The starting design was a 90-residue minibinder that laid its second and third helices against the core-binding domain of a XerD-like tyrosine recombinase from Streptococcus pneumoniae.

Target: MRDRISAFLEEKQGLSVNSKQSYKYDLEQFLDMVGERISETSLKIYQAQLANLKISAQKRKISACNQFLYFLY

Starting design: SEEEEEEIFSEEGIKKVIKVIAKKIEKAREKLKKKDKLSNPDIFEAAVSLITAQAKIIRVVKSVKDPKDKEELKKLFKQAAGIIDKLLSD

Modelled complex:
């Protein structure tokens, strides 16, 4: 799953270098936190850690997860 | 993918997974209808619940032999992705 991040970023056309770095950081942090099984328990812990961030940052991180899982599917 | 889809799901187990995910999606759809009245923590909880459903679908779909069940899981996955996008928009 982690090895798919580079392919995901290459498929996303029109992204700046900074945007790709942000996606990469967000997805690596996500997988570090939840692991490859992406369990309900690990996701609740991930969500709780996001709760201290600005709302826009929380939305961006969860949206990145959604897009990445769509790519994996 | 990691090719970690080592779990074997029976045909009955897959149908149970489909039912559980369909219920999660319907609950999230109801929350989306009243998104204006939800707190941000409730919005994120609904979105995260759908992320878990997507992850479960990714894990099981390679084991599915019945094409009807495979198509249903594909439909549910796309519905979850769309609801997450709408929950997080605006």
């Amino acid at each position: 799953m982690r090895d798919r991040i580079s392919a995901f970023l290459e498929e996303k056309q029109g992204l700046s270098v900074n945007s790709k770095q942000s996606y990469k950081y967000d997805l690596e942090q996500f997988l570090d936190m939840v692991g490859e099984r992406i369990s309900e328990t690990s996701l609740k812990i991930y969500q709780a850690q996001l709760a201290n961030l600005k709302i826009s940052a929380q939305k961006r991180k969860i949206s990145a997860c959604n897009q990445f899982l769509y790519f994996l599917y | 993918s990691e090719e970690e889809e080592e779990e074997i799901f029976s045909e009955e187990g897959i149908k149970k997974v489909i039912k559980v995910i369909a219920k999660k999606i319907e609950k999230a759809r109801e929350k989306l209808k009243k998104k204006d009245k939800l707190s941000n923590p409730d919005i994120f909880e609904a979105a995260v619940s759908l992320i878990t459903a997507q992850a479960k679908i990714i894990r099981v779909v390679k084991s599915v032999k019945d094409p009807k069940d495979k198509e249903e899981l594909k439909k549910l996955f796309k519905q979850a992705a769309g609801i997450i996008d709408k929950l997080l928009s605006d």

The binder's helix 2 ran from Phe44, beside the target's Ile55 and Ile62, to Ile58, against the target's Leu69 and Tyr73. From helix 3, Phe77 met the target's Leu69, Tyr70 and Tyr73, and Leu88 its Ile62 and Ser63. The binder's Gln54 and Asp85 hydrogen-bonded to the target's Asn66, while Glu7 and Lys24 formed salt bridges with the target's Arg37 and Glu40, respectively.

Nothing here was measured: the structures were predicted, and each outcome came from comparing the modelled interfaces. Every mutant was built on the running best and compared with it.

## Mutant 1

Asparagine in place of Phe44, leucine in place of Ile58 and aspartate in place of Arg59 were predicted to leave binding about the same. Asn44 traded the ring's broad packing for a hydrogen bond to the target's Gln58, while still touching its Ile62. Leu58 reached the target's Leu72, and Asp59 removed a positive charge near its Arg37. Gains and losses may have cancelled, and the starting design stayed.

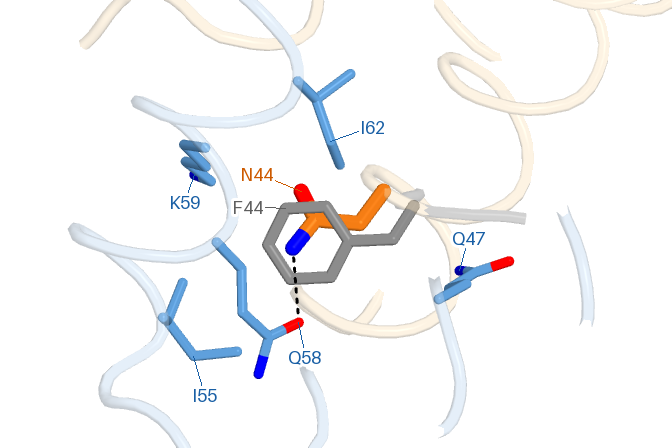
Asparagine in place of Phe44, with the old side chain gray, the new one orange and the target's Ile55, Gln58, Lys59 and Ile62 blue. The close-ups each come from a single predicted structure, whose polar contacts are dashed; the text counts only contacts that most of the models share.

## Mutant 2

Asparagine in place of Glu7, with alanine in place of both Glu45 and Leu88, was predicted to destabilize the complex severely. Ala45 rested on the target's Gln47, but the salt bridge to its Arg37 vanished, and Ala88 only grazed the surface leucine had covered. The binder's Gln54 also lost its hydrogen bond to the target's Asn66. Any of these losses could have contributed.

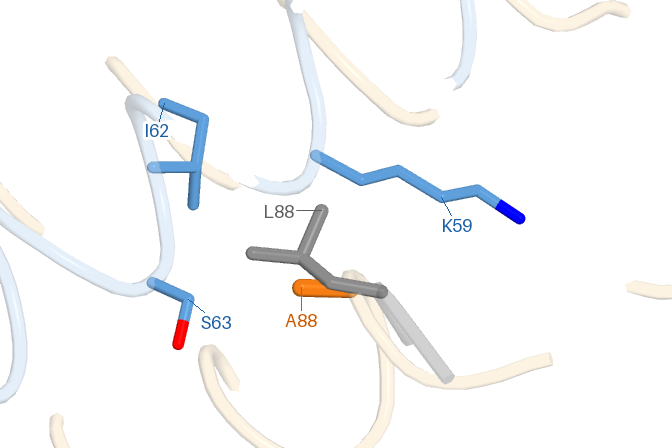
Alanine in place of Leu88, near the target's Lys59, Ile62 and Ser63.

## Mutant 3

Proline in place of Glu5 made no appreciable difference to predicted binding. The glutamate had no lasting target contact, whereas proline leaned on the target's Arg37. That peripheral loop contact apparently added little, and it was not kept.

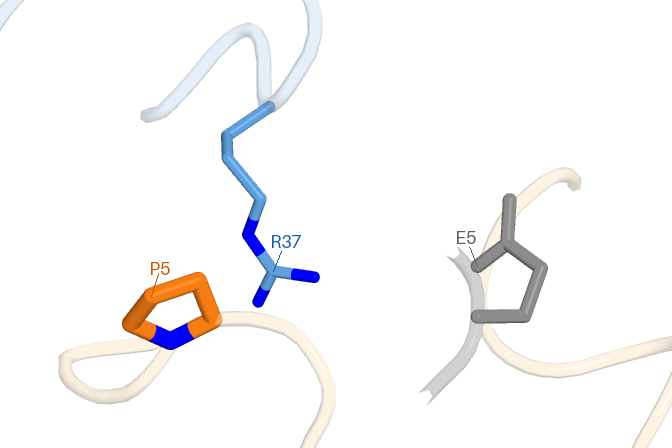
Proline in place of Glu5 by the target's Arg37, with the old binder superimposed on the new pose.

## Mutant 4

Methionine in place of Phe77 was predicted to stabilize the complex. Met77 kept the ring's partners, the target's Leu69, Tyr70 and Tyr73, while the binder's Gln54 and Lys78 gained packing on that Leu69 and Tyr70, respectively. A flexible hydrophobic chain may have let its neighbors settle closer. This became the running best.

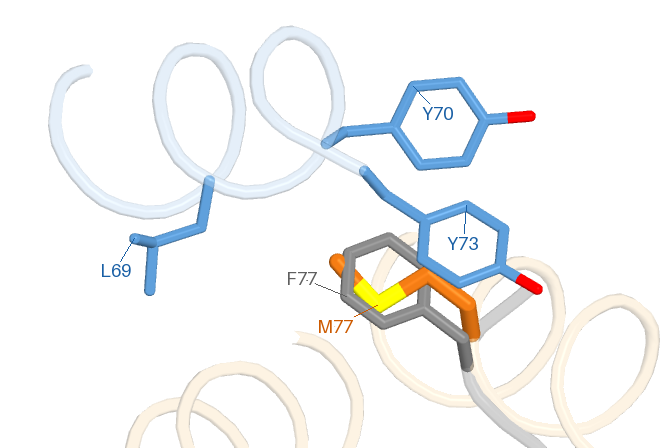
Methionine in place of Phe77, among the target's Leu69, Tyr70 and Tyr73.

## Mutant 5

With glutamate in place of Asp90, predicted stability hardly moved. Both acids formed a salt bridge with the target's Lys59, so the extra length seemed to offer nothing at the binder's tail. Aspartate stayed.

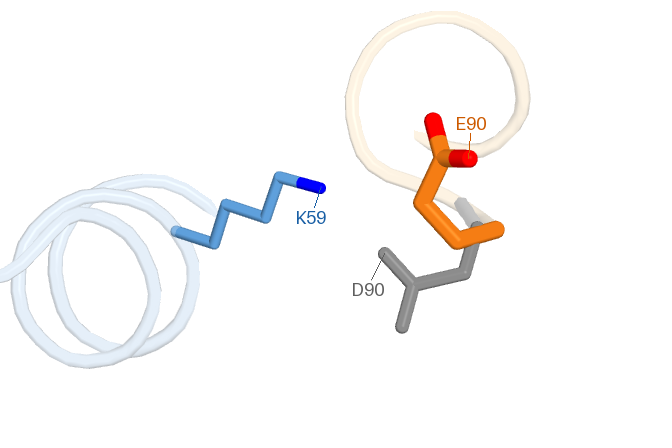
Glutamate in place of Asp90, beside the target's Lys59.

## Mutant 6

Leucine in place of Ile58, proline in place of Leu88 and alanine in place of Asp90 were predicted to weaken binding. Leu58 again reached the target's Leu72, but Pro88 left its Ile62 and Ser63, and Ala90 could not pair with its Lys59. The binder's Phe44 shifted too. Lost tail contacts were a plausible cause, especially as proline tends to disrupt helices.

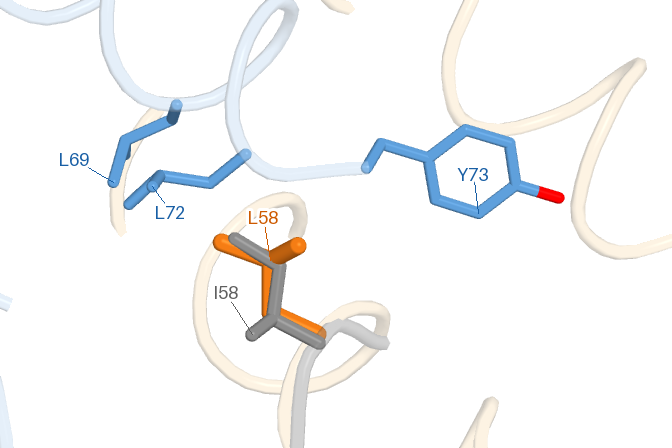
Leucine in place of Ile58, with the target's Leu69, Leu72 and Tyr73.

## Mutant 7

Methionine in place of Phe44, glutamate in place of Ile58 and leucine in place of Ala81 had little net effect on predicted binding. Met44 preserved the ring's contacts. Glu58 exchanged the target's Leu69 and Tyr73 for its Leu72, while Leu81 added packing on its Asn66, perhaps compensating. None was carried forward.

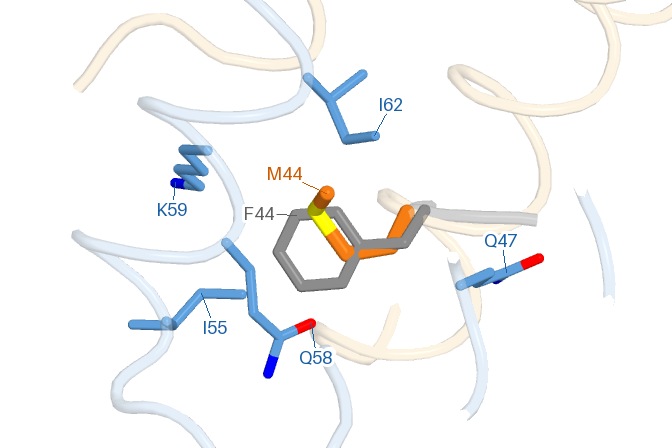
Methionine in place of Phe44, with the target's Ile55, Gln58, Lys59 and Ile62.

## Mutant 8

Histidine in place of Ala81, threonine in place of Ile84 and asparagine in place of Asp85 left the modelled complex about as stable as before. His81 added packing and hydrogen bonds to the target's Asn66, and Thr84 and Asn85 maintained their predecessors' contacts with it. The extra bonds brought no evident benefit, so the running best stood.

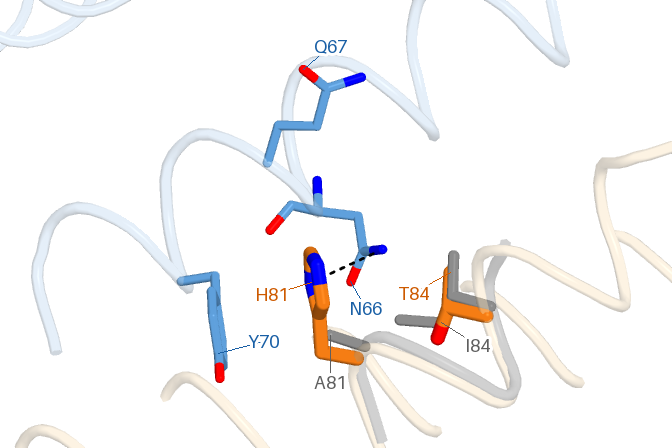
Histidine in place of Ala81 and threonine in place of Ile84, near the target's Asn66, Gln67 and Tyr70.

## Mutant 9

Predicted binding held steady with glutamine in place of Arg59, glycine in place of Ile84 and glutamate in place of Ser89. Gln59 lost a hydrogen bond to the backbone of the target's Arg37, Gly84 scarcely reached its Asn66, and position 89 remained marginal. New contacts elsewhere, including the binder's Val48 on the target's Ile62, may have offset the losses. Nothing was kept.

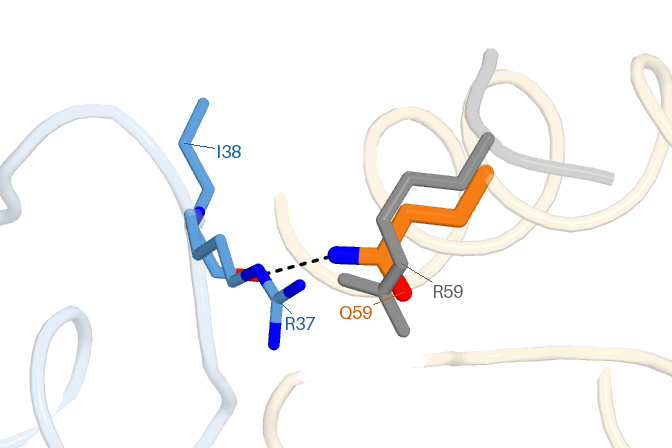
Glutamine in place of Arg59, near the target's Arg37 and Ile38.

## Mutant 10

Histidine in place of Ala81, this time alone, was predicted to be essentially neutral. It retained contact with the target's Tyr70 and added packing on its Asn66, but the binder's Asp85 lost its hydrogen bond to that asparagine. One contact seemingly replaced another, and the running best was unchanged.

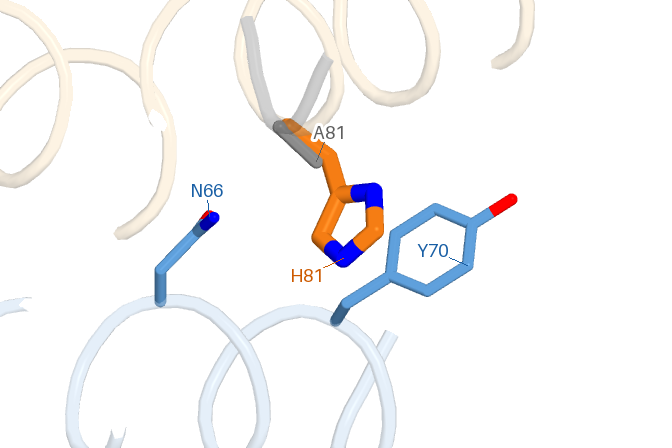
Histidine in place of Ala81, against the target's Asn66 and Tyr70.

## Mutant 11

Tryptophan in place of Val48, leucine in place of Ile58 and threonine in place of Ile84 were predicted to strengthen binding. Valine had touched the target's Leu43 and Gln47; the much larger indole also reached its Tyr46, Ile62 and Cys65. Leu58 added the target's Leu72, and Thr84 stayed on its Asn66. Filling that largely hydrophobic space with tryptophan was an appealing explanation, though it was never tested alone. All three mutations entered the running best.

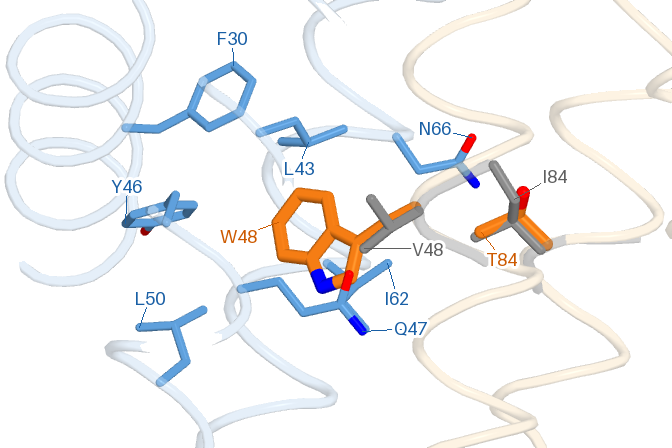
Tryptophan in place of Val48 and threonine in place of Ile84, with the target's Leu43, Tyr46, Gln47, Ile62 and Asn66.

## Mutant 12

Tyrosine in place of both Ile57 and Leu88, plus glutamate in place of Asp90, was predicted to weaken binding sharply. Tyr57 still met the target's Tyr73, but Tyr88 lost its Ser63 and Glu90 no longer paired with its Lys59. The binder's Phe44 slid off the target's Ile55 and Lys59. Since Glu90 had been harmless earlier, a poorly fitting tyrosine seemed the likelier cause.

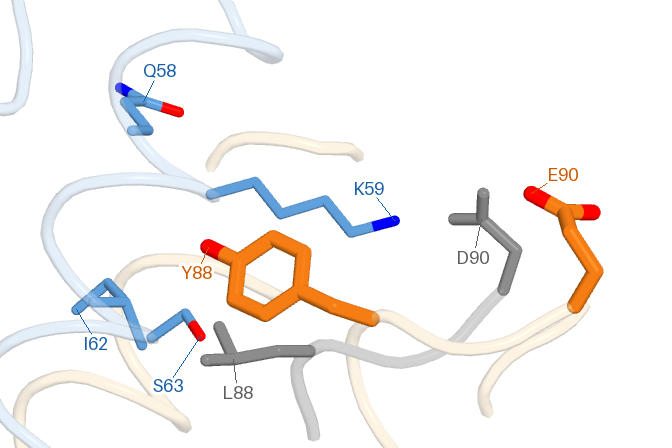
Tyrosine in place of Leu88 and glutamate in place of Asp90, by the target's Lys59, Ile62 and Ser63.

## Mutant 13

Proline in place of Glu7, lysine in place of Asn40 and glutamate in place of Leu58 were predicted to destabilize the complex greatly. The binder could not be placed reliably, so its new contacts were unknown. Previously, Glu7 had brushed the target's Arg37, Asn40 had met its Ile55, and Leu58 its Leu69, Leu72 and Tyr73. A charge on that hydrophobic patch could be costly, but mutant 7 had tolerated Glu58, leaving the cause unresolved.

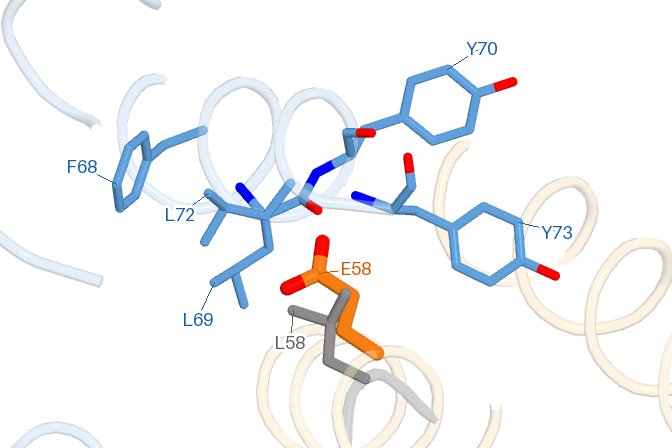
Glutamate in place of Leu58 near the target's Leu69, Leu72 and Tyr73, with the mutant superimposed on the earlier design's pose.

## Mutant 14

Serine in place of Glu7, isoleucine in place of Met77 and asparagine in place of Asp85 produced no clear change in predicted stability. Ser7 gave up a marginal contact with the target's Arg37. Ile77 lost the target's Leu69 but held its Tyr70 and Tyr73, and Asn85 still hydrogen-bonded to its Asn66, suggesting that bond needed no charge. The running best stayed.

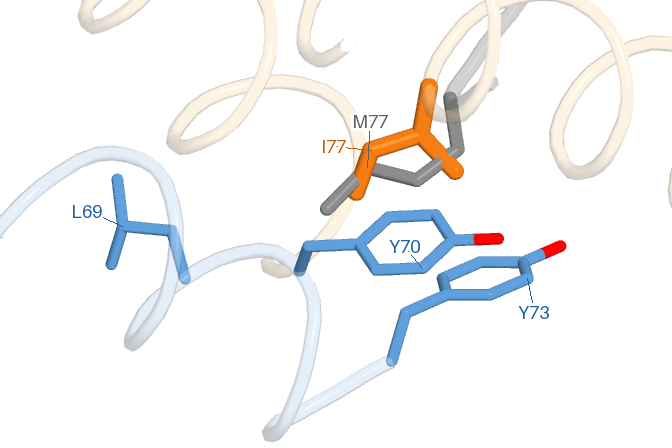
Isoleucine in place of Met77, with the target's Leu69, Tyr70 and Tyr73.

## Mutant 15

Histidine in place of Asn40, with lysine in place of both Ala55 and Leu88, was predicted to destabilize the complex. His40 stayed on the target's Ile55, and Lys55 stretched beyond its Ile38 to its Met1, Glu36 and Arg37. However, Lys88 abandoned the target's Lys59 and Ile62, and the binder's Asp85 lost its hydrogen bond. Losing the leucine's hydrophobic packing may have outweighed the new contacts.

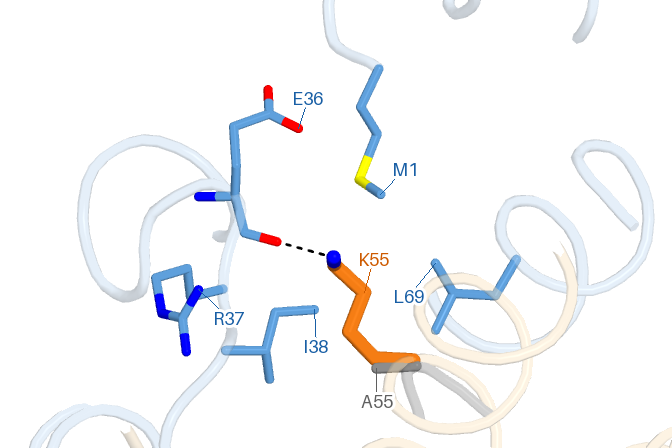
Lysine in place of Ala55, with the target's Met1, Glu36, Arg37 and Ile38.

## Mutant 16

Weaker binding was predicted for glutamine in place of Glu5, isoleucine in place of Ala55 and tryptophan in place of Leu58. Gln5 lost a backbone hydrogen bond with the target's Arg37. Ile55 gained the target's Leu69, while Trp58 left it and reached its Met1. The binder's Trp48 and Ile51 both lost the target's Cys65, suggesting that the added bulk had nudged helix 2 out of place.

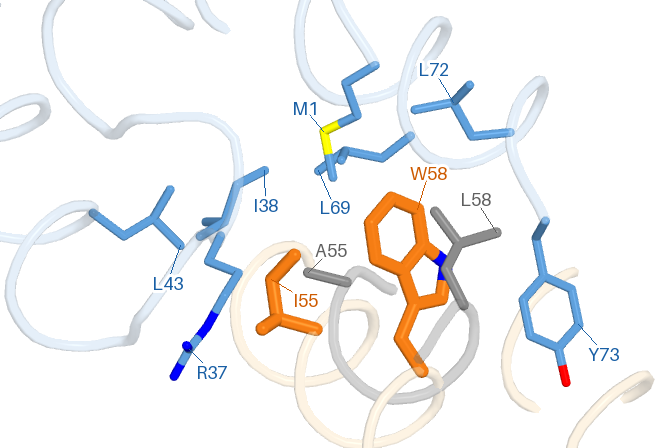
Tryptophan in place of Leu58 and isoleucine in place of Ala55, near the target's Ile38, Leu69, Leu72 and Tyr73.

## Mutant 17

Aspartate in place of Glu45, alanine in place of Thr52 and histidine in place of Ala81 were predicted to stabilize the complex. The shorter Asp45 hydrogen-bonded to the target's Gln47, which glutamate had only skimmed. Ala52 remained on the target's Glu40, His81 added packing on its Asn66, and the binder's Ile51 gained its Ile62. Histidine alone had been neutral on an earlier background, so the gain probably involved the other mutations or the combination. This became the running best.

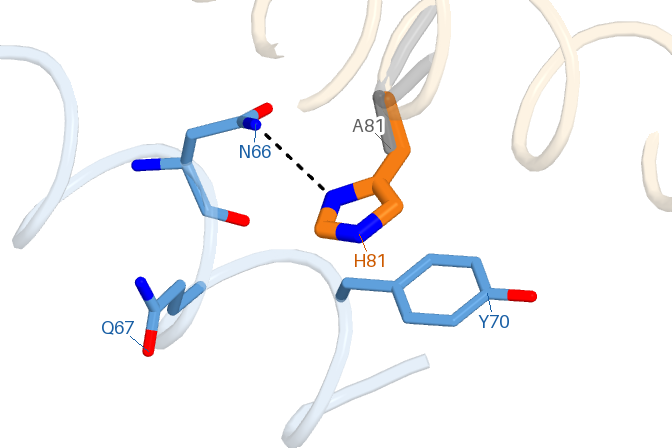
Histidine in place of Ala81, beside the target's Asn66, Gln67 and Tyr70.

## Mutant 18

Glutamine in place of Glu7, glycine in place of Ala47 and arginine in place of Lys70 left predicted binding much as it was. The salt bridge to the target's Arg37 disappeared, Gly47 made only faint contact with its Ile62, and position 70 still just grazed its Tyr73. The binder's Trp48 picked up the target's Phe30 and Lys61, possibly compensating. These mutations were not kept.

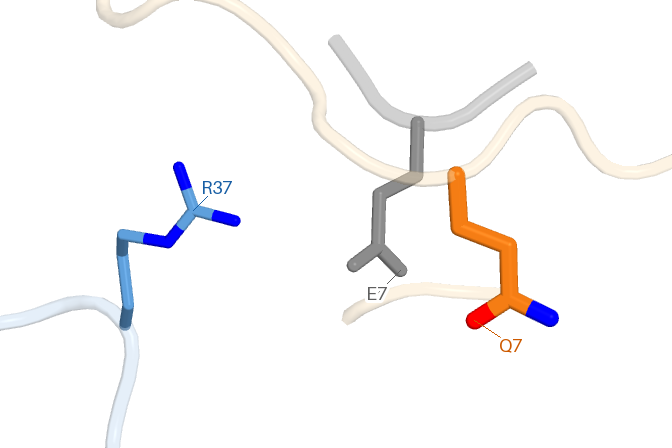
Glutamine in place of Glu7, near the target's Arg37.

## What the predictions favored

The best design overall was mutant 17, carrying Asp45, Trp48, Ala52, Leu58, Met77, His81 and Thr84. It was predicted to bind far more strongly than the start, with a confidently modelled interface.

Final design: SEEEEEEIFSEEGIKKVIKVIAKKIEKAREKLKKKDKLSNPDIFDAAWSLIAAQAKILRVVKSVKDPKDKEELKKLMKQAHGITDKLLSD

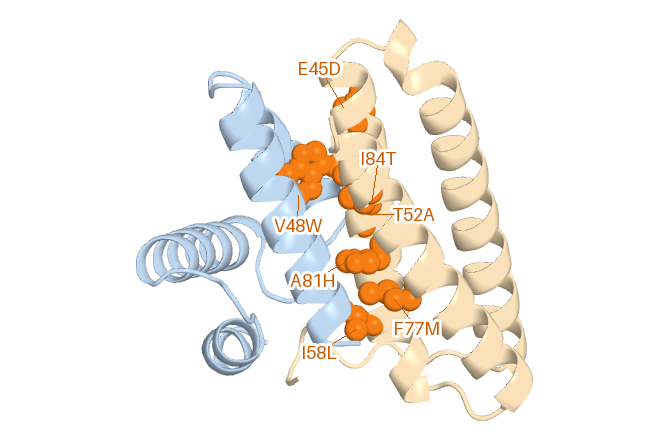
The final complex, with the target pale blue, the binder pale orange and the side chains that differ from the start as orange spheres.

The predictions favored a hydrophobic core from helices 2 and 3. That meant a large aromatic at binder position 48, reaching the target's Leu43, Tyr46, Ile62 and Cys65, with Ile51 alongside. It also meant leucine at 58 and flexible methionine at 77, against the target's Leu69 and Tyr73. Only the methionine showed a benefit in isolation.

Around the core, the favored design offered the target's Asn66 hydrogen-bonding partners at binder positions 54, 81 and 85, and its Gln47 a short acid at 45. Position 84 and the salt bridge from Glu7 appeared more forgiving.

The changes to avoid were replacing the binder's Leu88, which covered the target's Ile62 and Ser63, and enlarging its Ala55 beside the target's Ile38. Every mutant that did either was predicted to bind more weakly, although each carried other mutations as well.